A helical phenylalanine near the N terminus marks one side of a site otherwise rich in acidic residues. The site belongs to the target, a DUF1871 family protein from Bacteroides intestinalis, and the binder is an antibody Fv. Every statement about binding derives from a computed assessment of the interface, and neither structures nor outcomes are measured.

Target sequence: MNDVKKTFDTINKIVADWDPLGVGETIAEDEYAGYIPEIIQVMKNDQSLFEYLSQILANELGSGFDSTDMKHVEGLKSICDKIIRAYMEI

Starting design: VH: QVQLQQSGAELVKPGASVKLSCKASGYTFLWYAMNWVRQRPEQGLEWIGWIQPVNGRTQYNEKFKGKATLTTDTSSSTAYMQLSRLTSEDSAVYFCARQQGKRWLNYWGQGTLVTVSA VL: DIVMTQSPATLSVTPGDRVSLSCRASQSIKNYVHWYQQKSHESPRLLIKYASQLVSGIPSRFSGSGSGSDFTLSINSVEPEDVGVYYCQNSETLPSTFGAGTKLELK

Computed backbone of the complex, before any changes:
């Protein structure tokens, strides 16, 4: 219970603070919740979080993410690093 | 295997309340919002609301505020919906459905028929 | 609330036909449209997510297209088991809203 809830809440806070769709703080806490289980699973399986989030940003969230734009890529790498570090500290 | 098992049909009188259940298995219950959807005879699907088991947060369709109350019991992996002050317009099949991603519903319970009759 | 308008209300087909079901949103919802099939006396089943992404386990004869406010579900060769009602869902905004459905039936 505690570890399951703590893991979800920790990752969801980072994703909501990032808010790639710009929906605002109040809405963001719930907006990305449906993605958190797969984010955790990707990390547990030693799969690329960057590749997973790139696909989500480009194809599902409609964020305008462009994988050929180095600013978009570096921004996403920074978020991935933050998520991975937080996950490891749990 | 993900399963959502809903409680059985209800026959109730106007003015009564009923509490429907949706027992989940085969996945981490806390991590997925549970949605409730109404289907009245000859009508389509109406979203009632969702509840996040991890924190108890809810969102309701304004149409159902005051009518529906969503809760969960995390120790039994069960979601509940209480419907209050029933009228004949509340006669319907009520589904629970598990949410993923940007609010698509990938697993549905079998539905619970509620019949409100004088 | 965003109104999802589906057409036609009923579509009578012969097995093997290619069919298209329309769903129009009252304002742009980007690609946040999902399609469900409901057979008689069954729960809805998710077919397509995000306008065009086929869900794992769904037959490849189903496809989706569209963005913004106009969306289409296509079945490239209808089979008898495809009889049922098809719903589109807006998930861009709350409340999430569904169309009234298109009933697919055999001639």
């Amino acid at each position: 219970m505690n570890d399951v809830k703590k893991t979800f809440d920790t990752i969801n806070k980072i994703v909501a603070d990032w808010d790639p769709l710009g929906v605002g703080e109040t809405i963001a806490e719930d907006e990305y919740a449906g993605y958190i289980p797969e984010i955790i699973q990707v990390m547990k399986n030693d799969q690329s979080l960057f590749e997973y989030l790139s696909q989500i940003l480009a194809n599902e969230l409609g964020s305008g993410f462009d994988s050929t734009d180095m600013k978009h890529v570096e921004g996403l790498k920074s978020i991935c690093d933050k998520i991975i570090r937080a996950y490891m500290e749990i | 295997q993900v399963q959502l098992q809903q409680s059985g049909a209800e026959l109730v009188k106007p003015g009564a309340s009923v509490k429907l259940s949706c027992k989940a298995s085969g996945y981490t219950f806390l991590w997925y919002a549970m949605n409730w959807v109404r289907q009245r005879p000859e009508q389509g699907l109406e979203w009632i609301g969702w509840i996040q088991p991890v924190n108890g947060r809810t969102q309701y369709n304004e149409k159902f505020k005051g009518k529906a109350t969503l809760t969960t019991d995390t120790s039994s992996s069960t979601a509940y919906m209480q419907l209050s002050r029933l009228t004949s317009e509340d006669s319907a099949v009520y589904f629970c459905a598990r949410q993923q991603g940007k609010r698509w519903l990938n697993y549905w319970g079998q539905g619970t028929l509620v019949t409100v009759s004088a | 609330d965003i109104v999802m308008t589906q057409s036609p209300a009923t579509l009578s087909v012969t097995p093997g036909d290619r069919v298209s079901l329309s769903c129009r949103a009252s304002q742009s919802i980007k690609n946040y449209v999902h399609w469900y099939q409901q057979k008689s006396h069954e729960s809805p089943r998710l077919l397509i997510k995000y306008a065009s992404q086929l869900v794992s386990g769904i037959p490849s004869r189903f496809s989706g297209s569209g963005s913004g406010s106009d969306f289409t579900l296509s079945i490239n060769s209808v089979e008898p088991e495809d009889v049922g009602v098809y719903y589109c869902q807006n998930s861009e905004t709350l409340p999430s809203t569904f169309g009234a459905g298109t009933k697919l039936e055999l001639k």

Binder residues are labelled VH or VL and numbered sequentially along each chain. Each mutant is made from, and compared with, the best design so far, called the working design.

## Mutant 1

Introducing VH Trp31Phe/Val54Ser decreases predicted affinity. In the starting design, VH Trp31 in CDR-H1 lies against target Val4, Phe8, Pro37 and Ile40 and hydrogen-bonds to the Val4 backbone. VH Val54 in CDR-H2 contacts target Lys5 and Phe8, and its backbone hydrogen-bonds to Lys5. Smaller side chains may cover this patch less well, but the mutant cannot be placed reliably and the two effects cannot be separated.

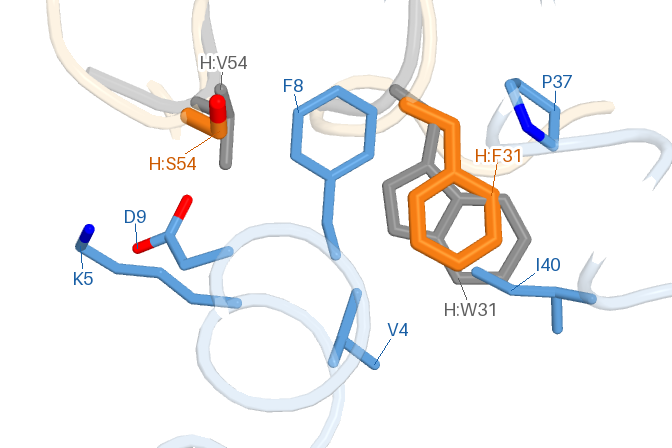
VH Trp31Phe/Val54Ser, with old side chains in gray, new ones in orange, and target residues including Val4, Lys5 and Phe8 in blue. Here and below, any dashes link polar atoms that lie close in one sampled model; the text follows the consensus of the predictions, so the two can differ.

## Mutant 2

With VH Gly101Ser/VL Tyr32Pro in place, the binder is predicted to fall far short of the working design. VH Gly101 in CDR-H3 makes a backbone-to-backbone hydrogen bond with target Gly34, while VL Tyr32 in CDR-L1 contacts target Leu61 and bonds to its backbone. Serine might crowd the close approach, or proline distort its loop, but no dependable model distinguishes these possibilities.

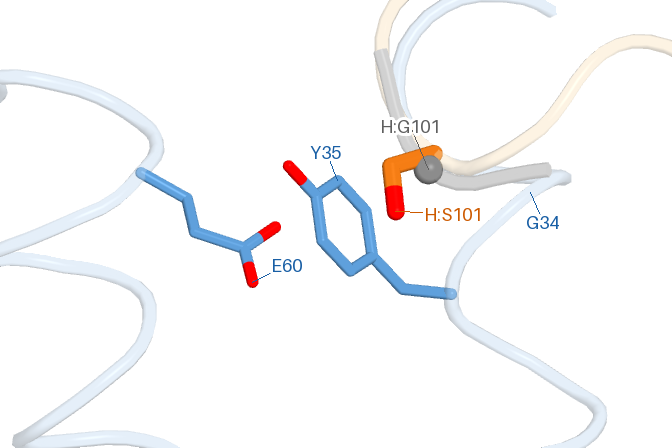
VH Gly101Ser beside target Gly34, Tyr35 and Glu60.

## Mutant 3

For VH Val54Leu, computed affinity is sharply down, and the binding geometry becomes uncertain. Leucine is just as nonpolar but longer, which suggests that the space against target Lys5 and Phe8 suits the compact, β-branched valine.

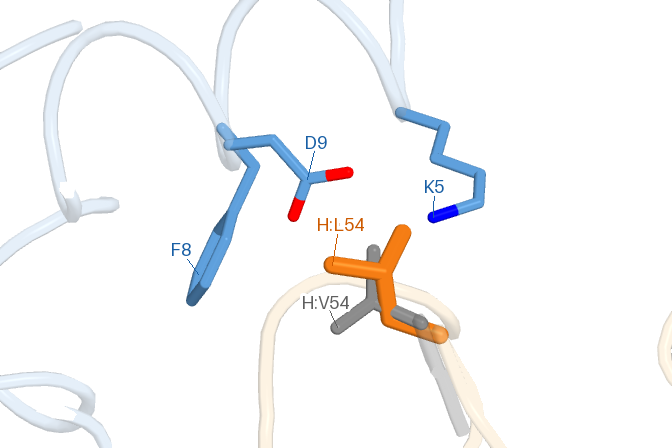
VH Val54Leu beside target Lys5, Phe8 and Asp9.

## Mutant 4

The modelled interaction between the target and the VH Gln52Asn mutant suffers greatly. The original CDR-H2 glutamine only grazes target Ala33, and the shorter amide yields no trustworthy arrangement of the complex. So marginal a contact does not explain the loss.

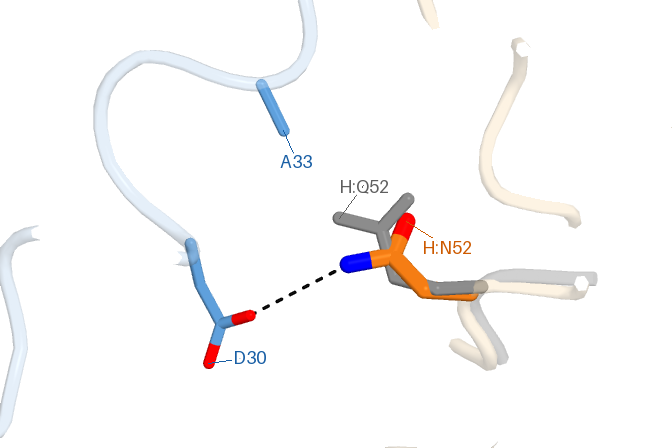
VH Gln52Asn near target Asp30 and Ala33.

## Mutant 5

What VL Asn31Gln produces is tighter predicted binding, and this mutant becomes the working design. The CDR-L1 asparagine scarcely reaches target Asn59 and Glu60, whereas glutamine hydrogen-bonds to the backbone of target Glu60 and Leu61. The extra methylene probably brings the amide within range of this helix end. Elsewhere, VH Lys102 loses its packing against target Glu31.

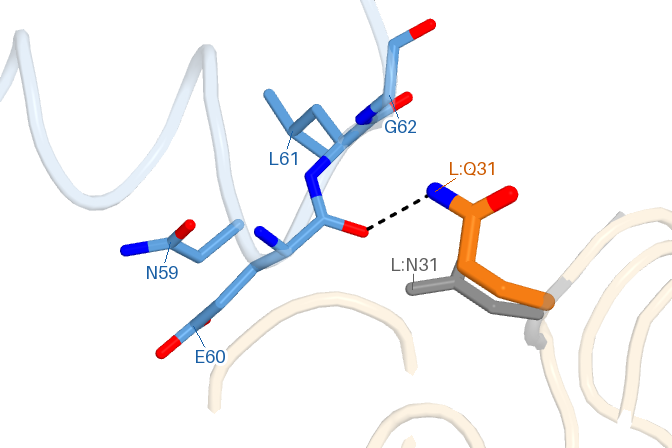
VL Asn31Gln beside target Asn59, Glu60, Leu61 and Gly62.

## Mutant 6

The change VL Gln31Phe/Gln53Tyr is predicted to be strongly destabilizing for binding. It removes two amides that bond to the target backbone: VL Gln31 at Glu60 and Leu61, and VL Gln53, in CDR-L2, at Asn59. Bulky rings may be unable to replace these bonds, although their placement is unresolved and neither substitution is tested alone.

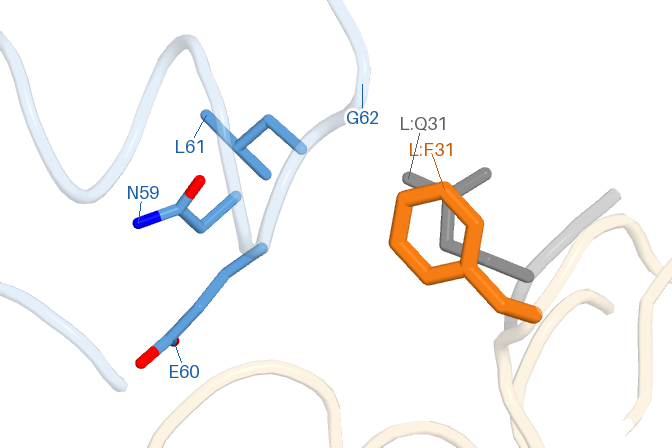
VL Gln31Phe beside target Asn59, Glu60, Leu61 and Gly62.

## Mutant 7

Introducing VL Tyr50Arg greatly decreases expected affinity. The CDR-L2 tyrosine hydrogen-bonds to target Tyr35 and Glu60 and rests against the latter, while the arginine mutant has no reliable bound model. A positive charge apparently cannot replace the rigid ring and its hydroxyl, even beside a glutamate.

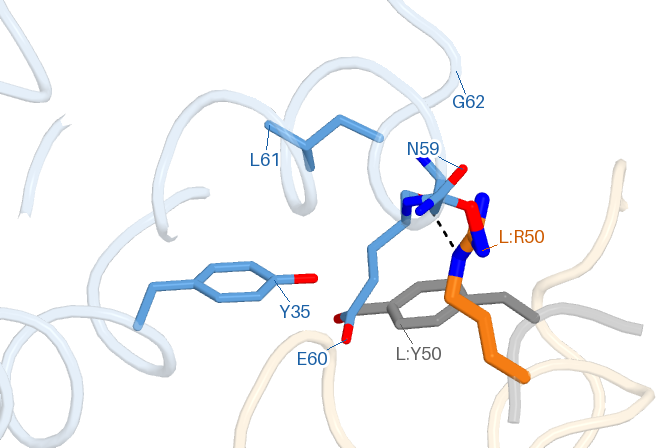
VL Tyr50Arg with target residues including Tyr35 and Glu60.

## Mutant 8

With VL Glu92Lys in place, the binder is predicted roughly to match the working design, which is retained. Neither side chain at this CDR-L3 position engages the target steadily, perhaps explaining why charge reversal is tolerated. VH Arg57 gains packing against target Glu29, while VL Lys49 loses a salt bridge to target Glu60.

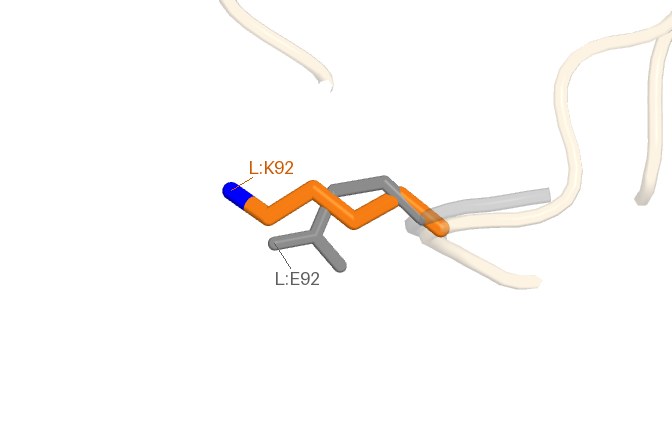
VL Glu92Lys, with no target residue near enough to be drawn.

## Mutant 9

For VL Tyr32Ser/Val33Leu, computed affinity is up, and both substitutions are carried forward. Serine gives up the tyrosine's contacts with target Leu61, and VL residue 33 makes no lasting target contact in either form. VH Arg57 gains packing against target Glu29, and VH Lys102 against target Tyr35.

Meanwhile, VH Lys102 loses its salt bridge to target Glu31, and target Glu60 loses its bonds to VL Gln31 and VL Lys49. The altered CDR-L1 may let the Fv settle differently, but the contacts do not clearly account for the gain.

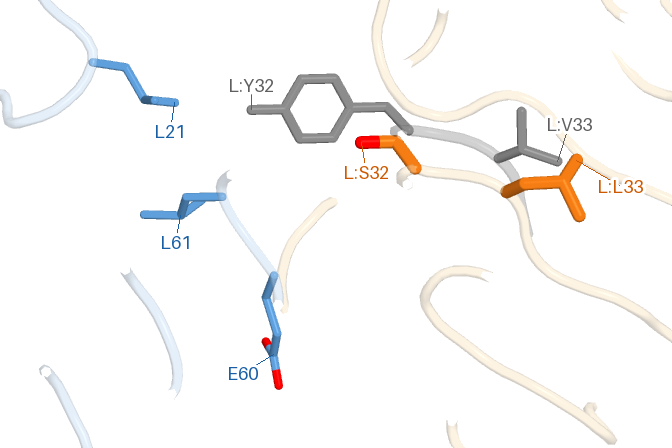
VL Tyr32Ser/Val33Leu near target Leu21, Glu60 and Leu61.

## Mutant 10

The modelled interaction between the target and the VH Arg57Lys mutant suffers. The CDR-H2 arginine forms salt bridges with both target Glu29 and Asp30, whereas lysine engages only Asp30. Since charge is conserved, the advantage probably lies in the broad guanidinium group spanning adjacent carboxylates.

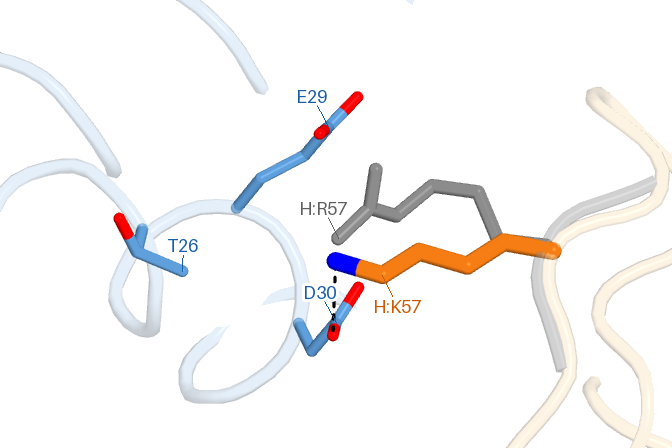
VH Arg57Lys beside target Thr26, Glu29 and Asp30.

## Mutant 11

VL Pro95Val produces much tighter predicted binding and joins the working design. Neither residue makes sustained contact with the target, but neighbouring VL Leu94 now lies against target Ile27. VH Arg57 also gains packing against target Asp30, and VH Arg103 a hydrogen bond to the target Glu31 backbone. Removing the proline ring plausibly frees CDR-L3 to fit more closely.

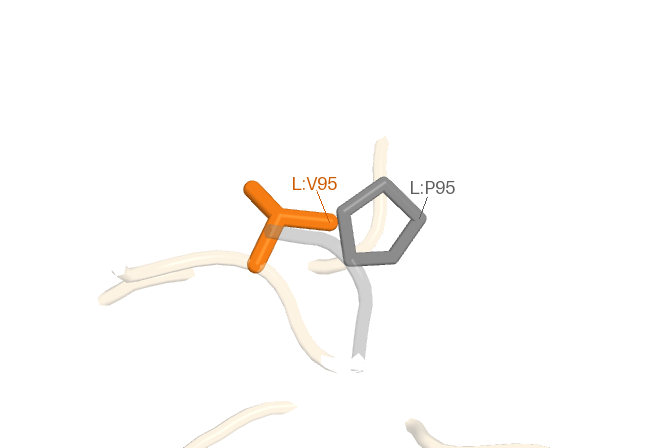
VL Pro95Val, with no target residue within drawing range.

## Mutant 12

The change VH Gln52Phe/Asn55Lys is computed to be destabilizing for binding. Both CDR-H2 positions strengthen previously faint contacts: phenylalanine meets target Phe8 and Ala33, and lysine forms a salt bridge with target Glu29. However, the VH Val54 backbone loses its hydrogen bond to target Lys5, suggesting that the new contacts come at the cost of loop position.

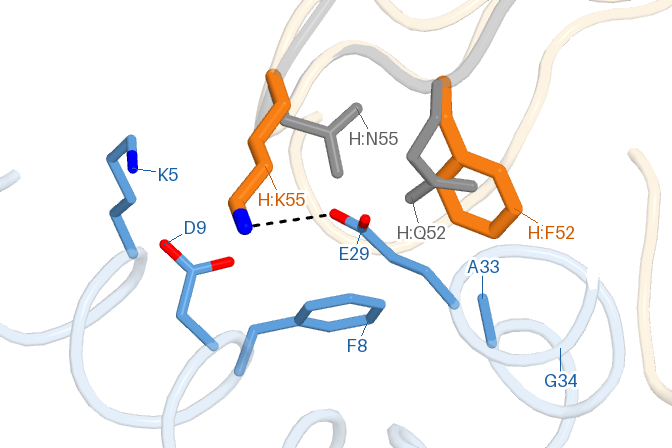
VH Gln52Phe/Asn55Lys with target residues including Lys5, Phe8, Glu29 and Ala33.

## Mutant 13

Introducing VL Gln31Tyr leaves predicted affinity essentially unchanged, so glutamine stays. In the working design, it now hydrogen-bonds to the backbone of target Asn59. Tyrosine instead leans on target Gly62, apparently an even exchange of a polar bond for packing.

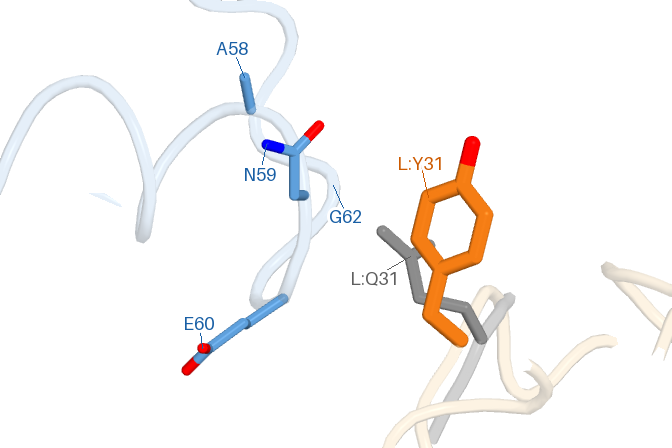
VL Gln31Tyr beside target Ala58, Asn59, Glu60 and Gly62.

## Mutant 14

With VH Arg103His/VL Gln53Thr in place, the binder is expected to underperform the working design. The CDR-H3 arginine holds target Glu31 by a salt bridge and a bond to its backbone, whereas the shorter, mostly neutral histidine only brushes target Asp30 and Glu31. VL residue 53 loses slight contacts with target Asn59 and Glu60. VH Lys102 regains its salt bridge to target Glu31 and VL Gln31 gains packing against target Asn59, seemingly without compensating.

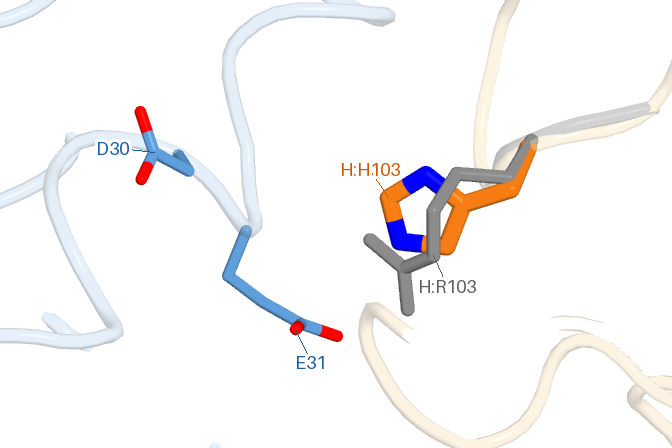
VH Arg103His beside target Asp30 and Glu31.

## Mutant 15

For VH Leu30Phe, computed affinity is down. Both side chains at this CDR-H1 position touch target Val4 and Lys5, so the contacts offer no explanation. Leucine's shape may simply fit this helix face better.

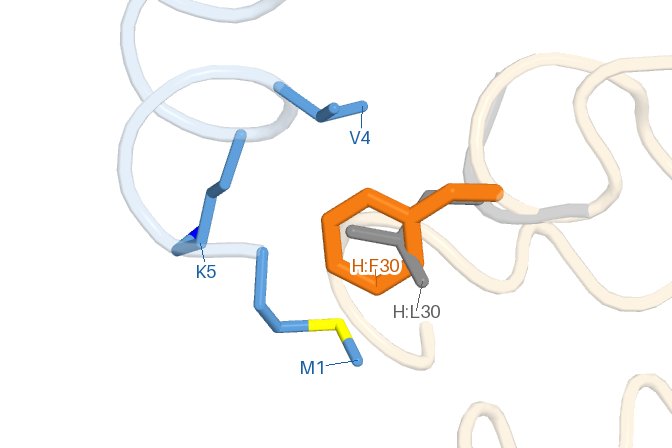
VH Leu30Phe beside target Met1, Val4 and Lys5.

## Mutant 16

The predicted interaction between the target and the VH Leu30Ile/Arg103Tyr mutant suffers. Isoleucine keeps the contacts with target Val4 and Lys5. Tyrosine lies against target Glu31 and hydrogen-bonds to its side chain and backbone, while the salt bridge passes to VH Lys102. As in mutant 14, losing the arginine's charge may matter, but the accompanying substitution could contribute.

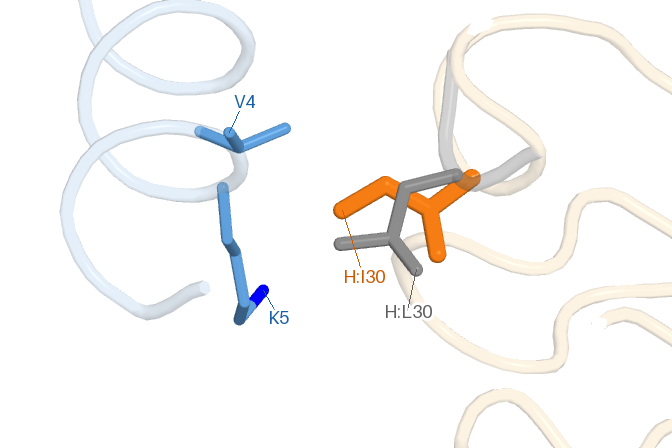
VH Leu30Ile beside target Val4 and Lys5.

## Mutant 17

What VH Trp31Tyr produces is essentially unaltered predicted binding, and tryptophan is retained. Tyrosine still covers target Val4, Phe8, Pro37 and Ile40 but lacks the hydrogen bond to the Val4 backbone. Aromatic packing therefore seems to matter more here than that bond.

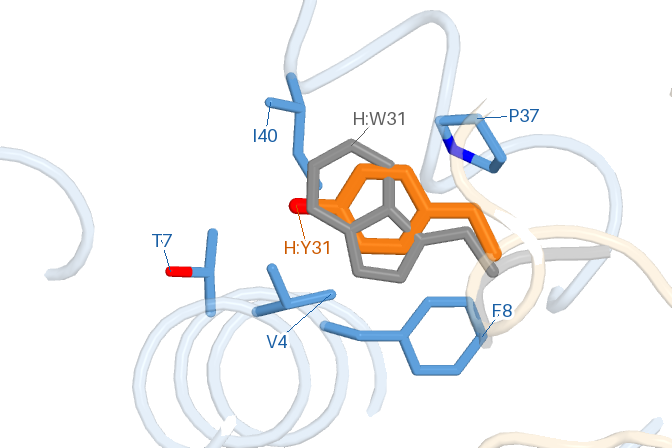
VH Trp31Tyr beside target Val4, Thr7, Phe8, Pro37 and Ile40.

## Final design and site preferences

The best design overall carries VL Asn31Gln/Tyr32Ser/Val33Leu/Pro95Val. Its interface is modelled with confidence, and it is predicted to bind far better than the starting design.

Final design: VH: QVQLQQSGAELVKPGASVKLSCKASGYTFLWYAMNWVRQRPEQGLEWIGWIQPVNGRTQYNEKFKGKATLTTDTSSSTAYMQLSRLTSEDSAVYFCARQQGKRWLNYWGQGTLVTVSA VL: DIVMTQSPATLSVTPGDRVSLSCRASQSIKQSLHWYQQKSHESPRLLIKYASQLVSGIPSRFSGSGSGSDFTLSINSVEPEDVGVYYCQNSETLVSTFGAGTKLELK

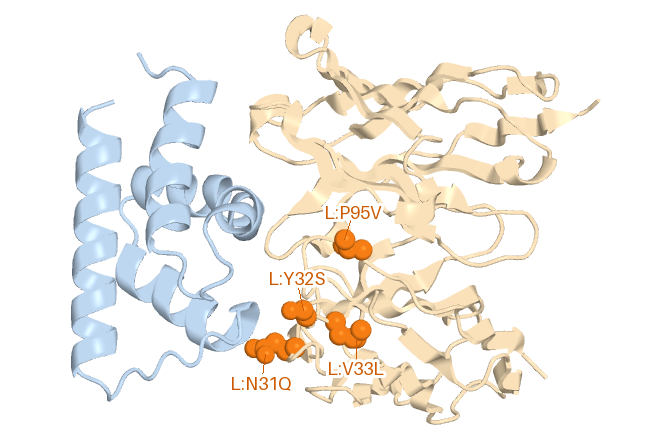
The final complex, with the target in pale blue, the binder in pale orange and side chains that differ from the start as orange spheres.

Around target Val4 and Phe8, the predictions favor closely fitted packing: leucine at VH 30, tryptophan or tyrosine at VH 31, and valine at VH 54, with glutamine kept at VH 52. Against target Glu29, Asp30 and Glu31, they favor arginine at VH 57 and probably at VH 103. Near target Tyr35, Asn59 and Glu60, they favor tyrosine at VL 50 and a side chain with sufficient reach, glutamine or tyrosine, at VL 31. Valine at VL 95 and the VL Ser32/Leu33 pair appear to help indirectly, and VH Gly101 is prudently kept opposite target Gly34, although it is never varied alone.

The predictions argue against trading VL Tyr50 for a positive charge and against adding CDR-H2 contacts at the expense of that loop's backbone hydrogen bond. They also disfavor seemingly conservative changes in side-chain length at VH 52 and VH 54, where a single methylene carries a large computed cost.